A binder for this site on a bacterial DUF1398 domain-containing protein has to satisfy two kinds of chemistry at once. Aromatic and aliphatic side chains offer a nonpolar surface to cover, but they sit among acidic residues and exposed loop backbone, whose polar groups need partners wherever water is displaced.

The target sequence is: MFCLEDITRIHDELGSADTLPEYLRALRDIGVRHYDSFITDGHSEYHSVDGRTLASDPAHSTFPVGDTCDRDAVLAYMTLVEQGGVGYEQMSQRLAELGMEKWTFDTVDLTITYSDKTGRALLSEQVGPTTR

The starting design, a helical minibinder of 77 residues, is: SVLEEMKRELKEAIRIFHDVDKKSKSPRNKDLMRDDLVMLSYLVLKDYRDGTEKSLENAIKIIKNWAEEAKEILRKE

Folding the sequences together gives this model.
């Protein structure tokens, strides 16, 4: 089973502009089937192909996740984030207020999925190579 | 070119994230650098694939802002 040091080593090797698909493929190669990045405190949970879970430590102060989620508000806010000027923690705090719980990265399908507390997928995007 | 500038800035940001991870005394700040790198990679991927001068300039803006935020973490320790 992989450990956090293995994941860190993969991070240390990333250095290209098309880094995210390469990262997800490397995680798949060491047995990570998917992982969740939780908005509330920034910890991640890496799920192995054989059903085991490895959790990282929290990366920031806990932000309560809203009990209801306005999907359109989340998507509109992410458009603003994509225009720059917002840091990781500010983004996480606002997304949590809007009811988003986590991103899920799938290492086989090469997707990112936004989810609320009920597990409802708000948006799923392909991050694997498609064009260019 | 703007593309080459974006690539240089991304490499510099990655170096900064690794430097903060190595130098920080806080395990929490070390974990933050891991999440920052993944999310930065996600955010700039769309601009990189779009490939227009405007998109690449936007990617550079994001890269520089997040790298500067990371450097601030060490100064605040």
């Amino acid at each position: 089973m992989f450990c956090l040091e293995d994941i860190t080593r993969i991070h240390d090797e990333l250095g290209s502009a098309d880094t995210l698909p390469e990262y997800l493929r490397a995680l798949r190669d060491i047995g990570v089937r998917h992982y969740d990045s939780f908005i509330t405190d920034g910890h991640s949970e890496y799920h192995s192909v054989d059903g085991r879970t490895l959790a990282s430590d929290p990366a920031h102060s806990t932000f309560p996740v809203g009990d209801t989620c306005d999907r359109d508000a989340v998507l509109a806010y992410m458009t603003l984030v994509e225009q720059g000027g917002v840091g990781y923690e500010q983004m996480s705090q606002r997304l949590a207020e809007l009811g988003m719980e986590k991103w899920t990265f799938d290492t086989v399908d090469l997707t990112i999925t936004y989810s609320d507390k009920t597990g409802r997928a708000l948006l799923s995007e392909q991050v694997g190579p498609t064009t260019r | 070119s703007v593309l080459e500038e974006m690539k240089r800035e991304l490499k510099e940001a990655i170096r900064i994230f690794h430097d903060v991870d190595k130098k920080s005394k806080s395990p929490r700040n070390k974990d933050l650098m891991r999440d920052d790198l993944v999310m930065l990679s996600y955010l700039v991927l769309k601009d990189y694939r779009d490939g227009t001068e405007k998109s690449l300039e936007n990617a550079i803006k994001i890269i520089k802002n997040w790298a500067e935020e990371a450097k601030e973490i060490l100064r605040k320790e």

None of these binders has been made or assayed, and all structures and effects on binding are computed. Each round mutates the working design, meaning the best one so far, and is judged against it. At the outset, binder helix 2 supplies most of the interface, flanked by helices 1 and 3.

In round 1, what L43P/G51P is predicted to do to binding is weaken it greatly. Binder Leu43, in helix 2, rests against target Val81, while binder Gly51 lies in a loop with no stable target contact. The variant cannot be placed reliably on the target. Proline removes a backbone hydrogen-bond donor and restricts the chain's geometry, so it could disturb the helix, the loop or both.

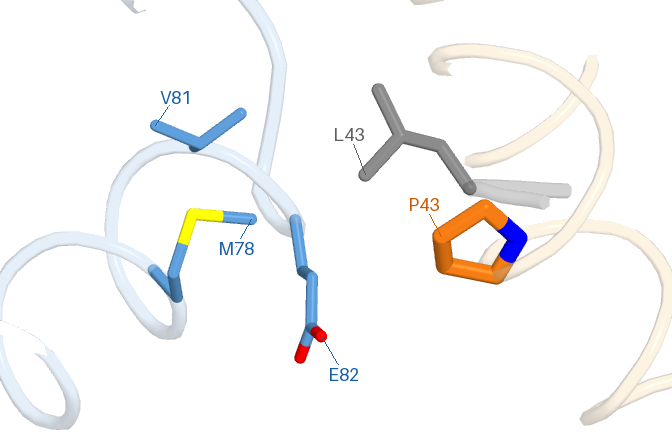
L43P is overlaid on the earlier design's pose, with the old side chain in gray, the new one in orange, and target Met78, Val81 and Glu82 in blue. Here and below, any dashes link polar atoms that lie close in one sampled model; the text follows the consensus of the predictions, so the two can differ.

On the prediction for round 2, R49L/E69H would make binding much weaker. Binder Arg49, in helix 2, hydrogen-bonds to the backbone of target Val127 and Gly128. Binder Glu69, in helix 3, lies against target Gly87 and bonds to the backbone of Tyr88. No dependable bound arrangement emerges for the variant. Losing these backbone anchors is a plausible cause, although the two mutations cannot be separated.

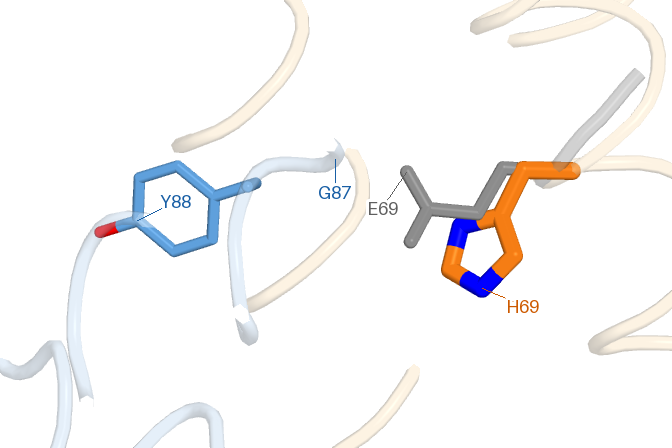
E69H is overlaid on the earlier design's pose beside target Gly87 and Tyr88.

With M39W in round 3, predicted binding weakens sharply. Binder Met39, in the middle of helix 2, fits among target Tyr88, Met91 and Trp103, whereas the tryptophan variant has no well-defined placement. Methionine is slender and flexible, and a rigid double ring is probably too large for the same space.

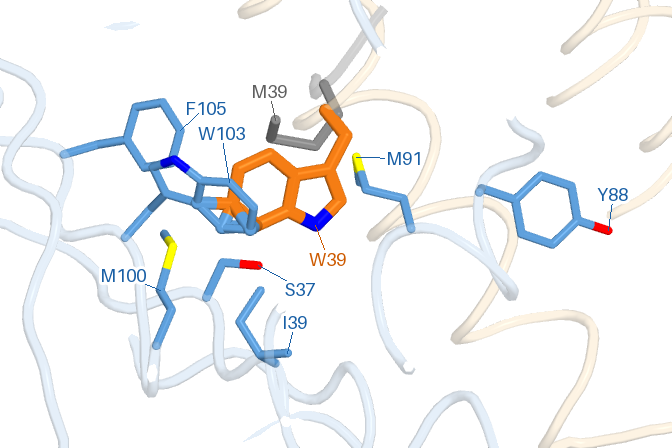
M39W is shown among target residues including Tyr88, Met91, Trp103 and Phe105.

In the round 4 model, D50K appears to leave the binder no better or worse at binding the target. Neither aspartate nor lysine at this helix 2 position holds a steady contact with the target. Binder Leu37 picks up contact with target Leu14 to no evident benefit, and the starting sequence remains the working design.

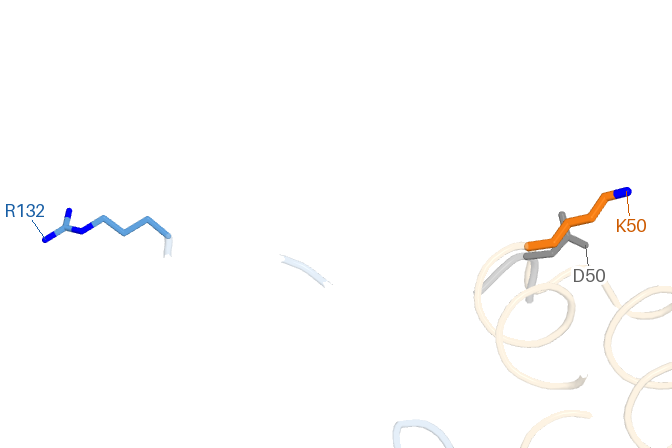
D50K is shown with target Arg132.

In round 5, what D47L/D50R does to computed binding is strengthen it greatly. Both positions lie in helix 2. Binder Arg50 forms a salt bridge with target Glu82 where aspartate had no stable partner, while binder residue 47 only grazes Glu82 before and after. Binder Ser41 and Tyr48 lose contact with target Thr19 and Ala17, respectively, and binder Asn58 loses its bond to the Glu82 backbone.

Since lysine at position 50 makes no clear difference, positive charge there seems insufficient by itself. Arginine's longer reach may matter, as may removing binder Asp47 from beside a target acid, but neither mutation is tested alone. Both enter the working design.

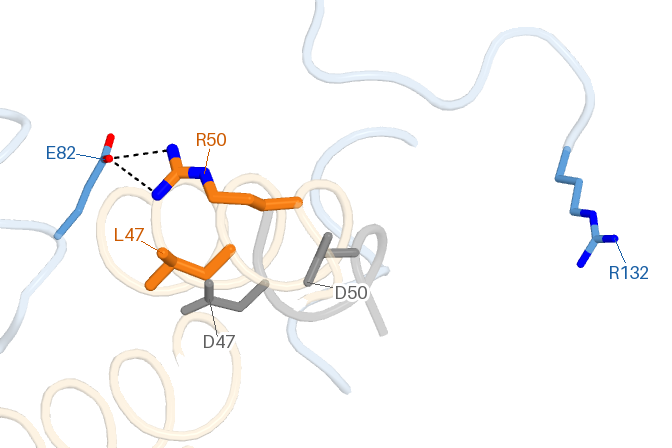
D47L/D50R is shown with target Glu82 and Arg132.

On the prediction for round 6, D31R would make binding stronger. Binder Asp31, early in helix 2, touches target Ala59, and in the starting model it lies near the like-charged target Asp57. Arginine hydrogen-bonds to target Ser44 and Ser56 and lies along Ser56, Pro58 and Ala59. Among other shifts, binder His18 gains a bond to the backbone of target His11, while binder Leu37 loses contact with that residue. The gain plausibly comes from replacing an acid near an acidic loop with a side chain that covers more of it. D31R is carried forward.

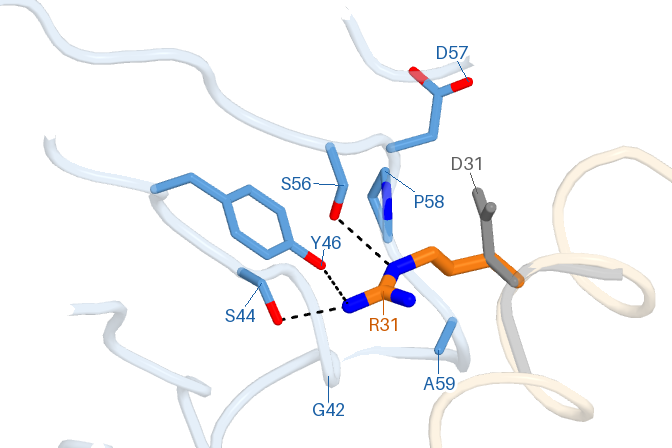
D31R is shown with target residues including Ser44, Ser56, Asp57, Pro58 and Ala59.

With I62L in round 7, modelled binding holds steady. In helix 3, binder Ile62 touches target Glu82 and Gly84, and leucine keeps only Gly84. Binder Asn65 gains a bond to the Gly84 backbone, while binder Leu10 and Ser41 lose some packing. The isomer seems tolerated, but the working design keeps isoleucine.

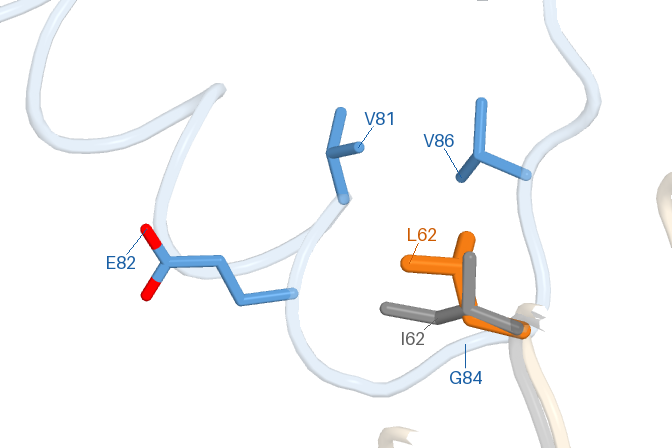
I62L is shown with target Val81, Glu82, Gly84 and Val86.

In the round 8 model, D36M appears to leave the binder better at binding the target. This helix 2 position lies against target Tyr88 before and after, but methionine probably suits the aromatic ring better than a carboxylate, which is costly to shield from water. Binder Glu69 also gains contact with target Tyr88 and the Glu89 backbone, and binder Lys46 settles against target Glu82. Some contacts lapse, including that of binder Asp35 with Tyr88 and the new backbone bond from binder His18. D36M joins the working design.

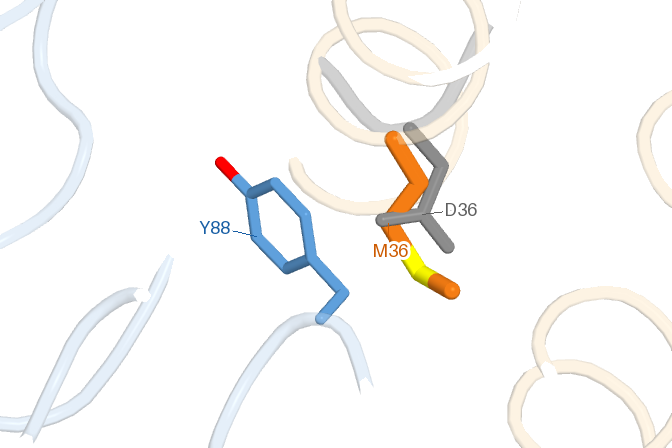
D36M is shown with target Tyr88.

In round 9, what R28E/R31Y does to predicted binding is leave it about as is. Near the start of helix 2, binder Arg28 touches target Ala59 and His60, and glutamate retains only Ala59. Binder Arg31 now bonds to the backbone of target Asp57 and Pro58; tyrosine gives up these bonds but lies against target Ser56, Asp57 and Ala59. Unless the two mutations offset each other, this suggests that position 31 benefits from a large, non-acidic side chain more than from arginine specifically. Neither is kept.

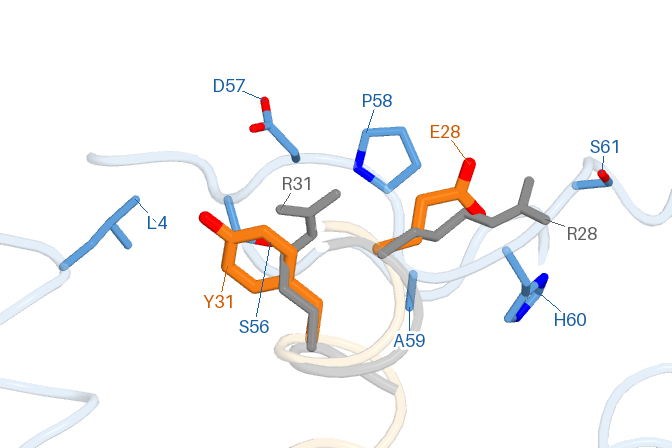
R28E/R31Y is shown with target Leu4 and the target loop from Ser56 to Ser61.

On the prediction for round 10, Y42L would make binding weaker. Binder Tyr42, in helix 2, nestles among target Leu20, Ile112, Tyr114 and Val127 and hydrogen-bonds to Tyr114 and Glu125. Leucine reaches only Leu20 and Ile112, and neighbouring binder Leu45 and Lys46 also lose packing. The site seems to reward a broad ring tipped with a hydroxyl, and Tyr42 stays.

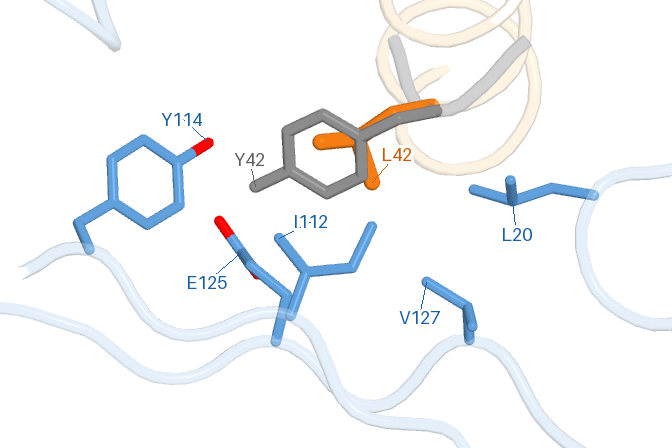
Y42L is shown with target Leu20, Ile112, Tyr114, Glu125 and Val127.

With H18S/W66A in round 11, computed binding weakens. Binder His18, in helix 1, touches target Asp12. Binder Trp66, in helix 3, covers target Gly87, Tyr88 and Met91 and bonds to the backbone of Val86. Neither small replacement maintains a target contact. The tryptophan's broader footprint makes it the likelier cause, but the paired change cannot establish this. Both mutations are dropped.

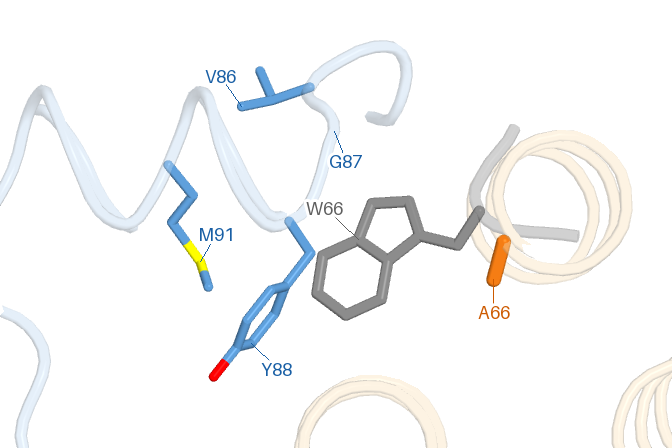
W66A is shown with target Val86, Gly87, Tyr88 and Met91.

In the round 12 model, Y42V appears to leave the binder worse at binding the target. Valine still touches target Ile112 and Val127, but loses the tyrosine's packing with Leu20 and Tyr114 and its hydrogen bonds to Tyr114 and Glu125. As with leucine, a smaller nonpolar side chain apparently does only part of the job, so tyrosine is retained.

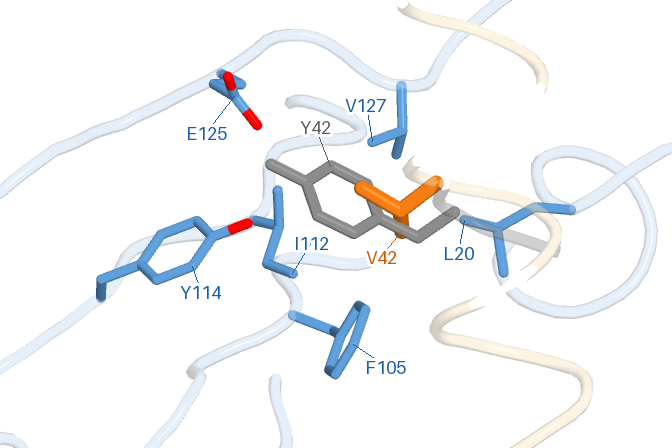
Y42V is shown with target Leu20, Phe105, Ile112, Tyr114, Glu125 and Val127.

In round 13, what H18R is expected to do to binding is leave it essentially unchanged. Arginine preserves the histidine's contact with target Asp12 and adds hydrogen bonds to the backbone of target His11, Asp12 and Leu14. These bonds may only repay the cost of ordering a flexible side chain and displacing water. The working design keeps His18.

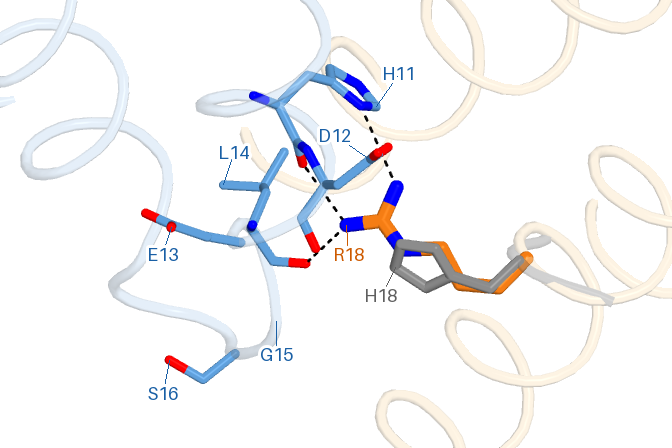
H18R is shown with the target segment from His11 to Ser16.

On the prediction for round 14, I14L would make binding little different. Binder Ile14, in helix 1, lies over target Gly15 and Ser16, while leucine touches only Gly15. This patch of small residues seems undemanding about side-chain branching, and the mutation is not adopted.

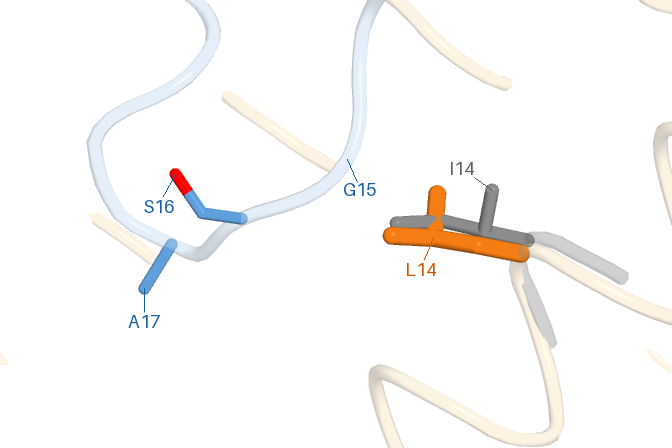
I14L is shown with target Gly15, Ser16 and Ala17.

With M36I in round 15, predicted binding holds steady. Isoleucine meets target Tyr88 as methionine does, supporting the inference that nonpolar character matters more here than exact shape. Met36 remains in the working design.

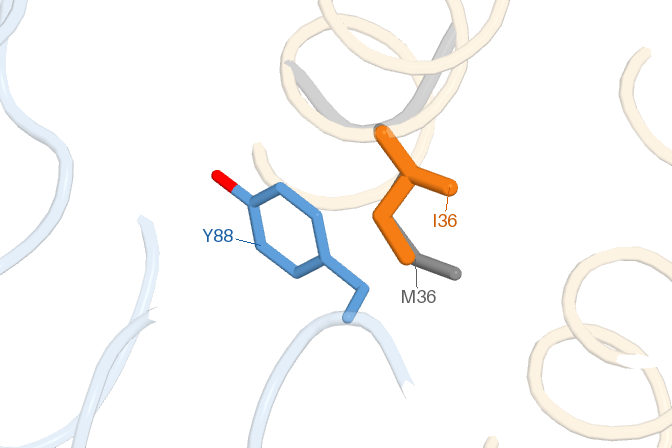
M36I is shown with target Tyr88.

In the round 16 model, L37Y/V38L appears to leave the binder worse at binding the target. In helix 2, binder Leu37 touches target His11 and Gly15, and tyrosine trades Gly15 for target Tyr23. Binder Val38 meets target Tyr23 and Phe105, and leucine additionally reaches Tyr35 and Trp103. Binder Asp35 gains hydrogen bonds, but binder Arg31 and Leu45 lose contact with target Ala59 and Pro21, respectively. The contacts alone do not explain the decline, though the added bulk may shift the helix. Neither mutation is kept.

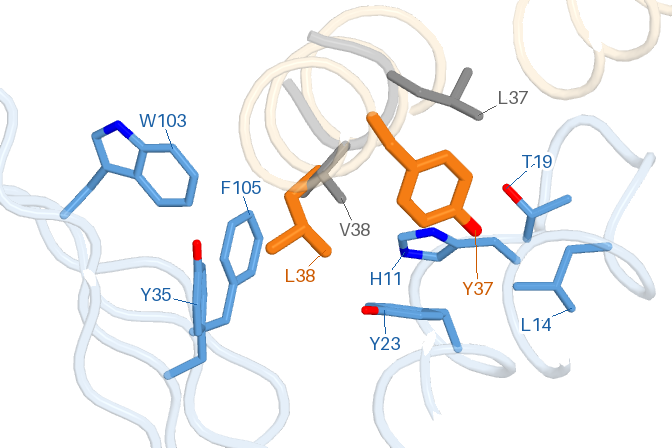
L37Y/V38L is shown with target residues including His11, Tyr23, Tyr35, Trp103 and Phe105.

The best design overall is the one from round 8, which carries D31R/D36M/D47L/D50R. It has a confidently modelled interface and is predicted to bind far better than the starting design.

Its sequence is: SVLEEMKRELKEAIRIFHDVDKKSKSPRNKRLMRDMLVMLSYLVLKLYRRGTEKSLENAIKIIKNWAEEAKEILRKE

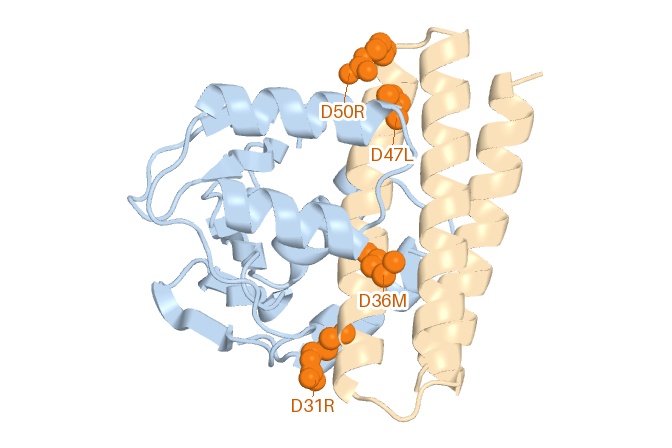
The final complex is shown with the target in pale blue, the binder in pale orange and the side chains of D31R/D36M/D47L/D50R as orange spheres.

The predictions favor a binder whose helix 2 fits the target's nonpolar surface closely. That means methionine at binder position 39 against target Tyr88 and Trp103, a nonpolar residue such as methionine or isoleucine at 36 against Tyr88, and tyrosine at 42, where it both packs and hydrogen-bonds at target Tyr114 and reaches Glu125. Around this core, they favor a large, non-acidic residue at binder position 31 and the combination of binder Leu47 and Arg50 near target Glu82, alongside the salt bridges from binder Lys46. Paired mutations also support keeping binder Arg49, Trp66 and Glu69, which engage target loop backbone, whereas binder positions 14, 18 and 62 accept the similar side chains tried.

The predictions disfavor aspartate facing the target's acidic groups or its Tyr88 ring, tryptophan at binder position 39, and smaller aliphatic residues at 42. They also argue against enlarging binder positions 37 and 38 together, or placing prolines at both 43 and 51.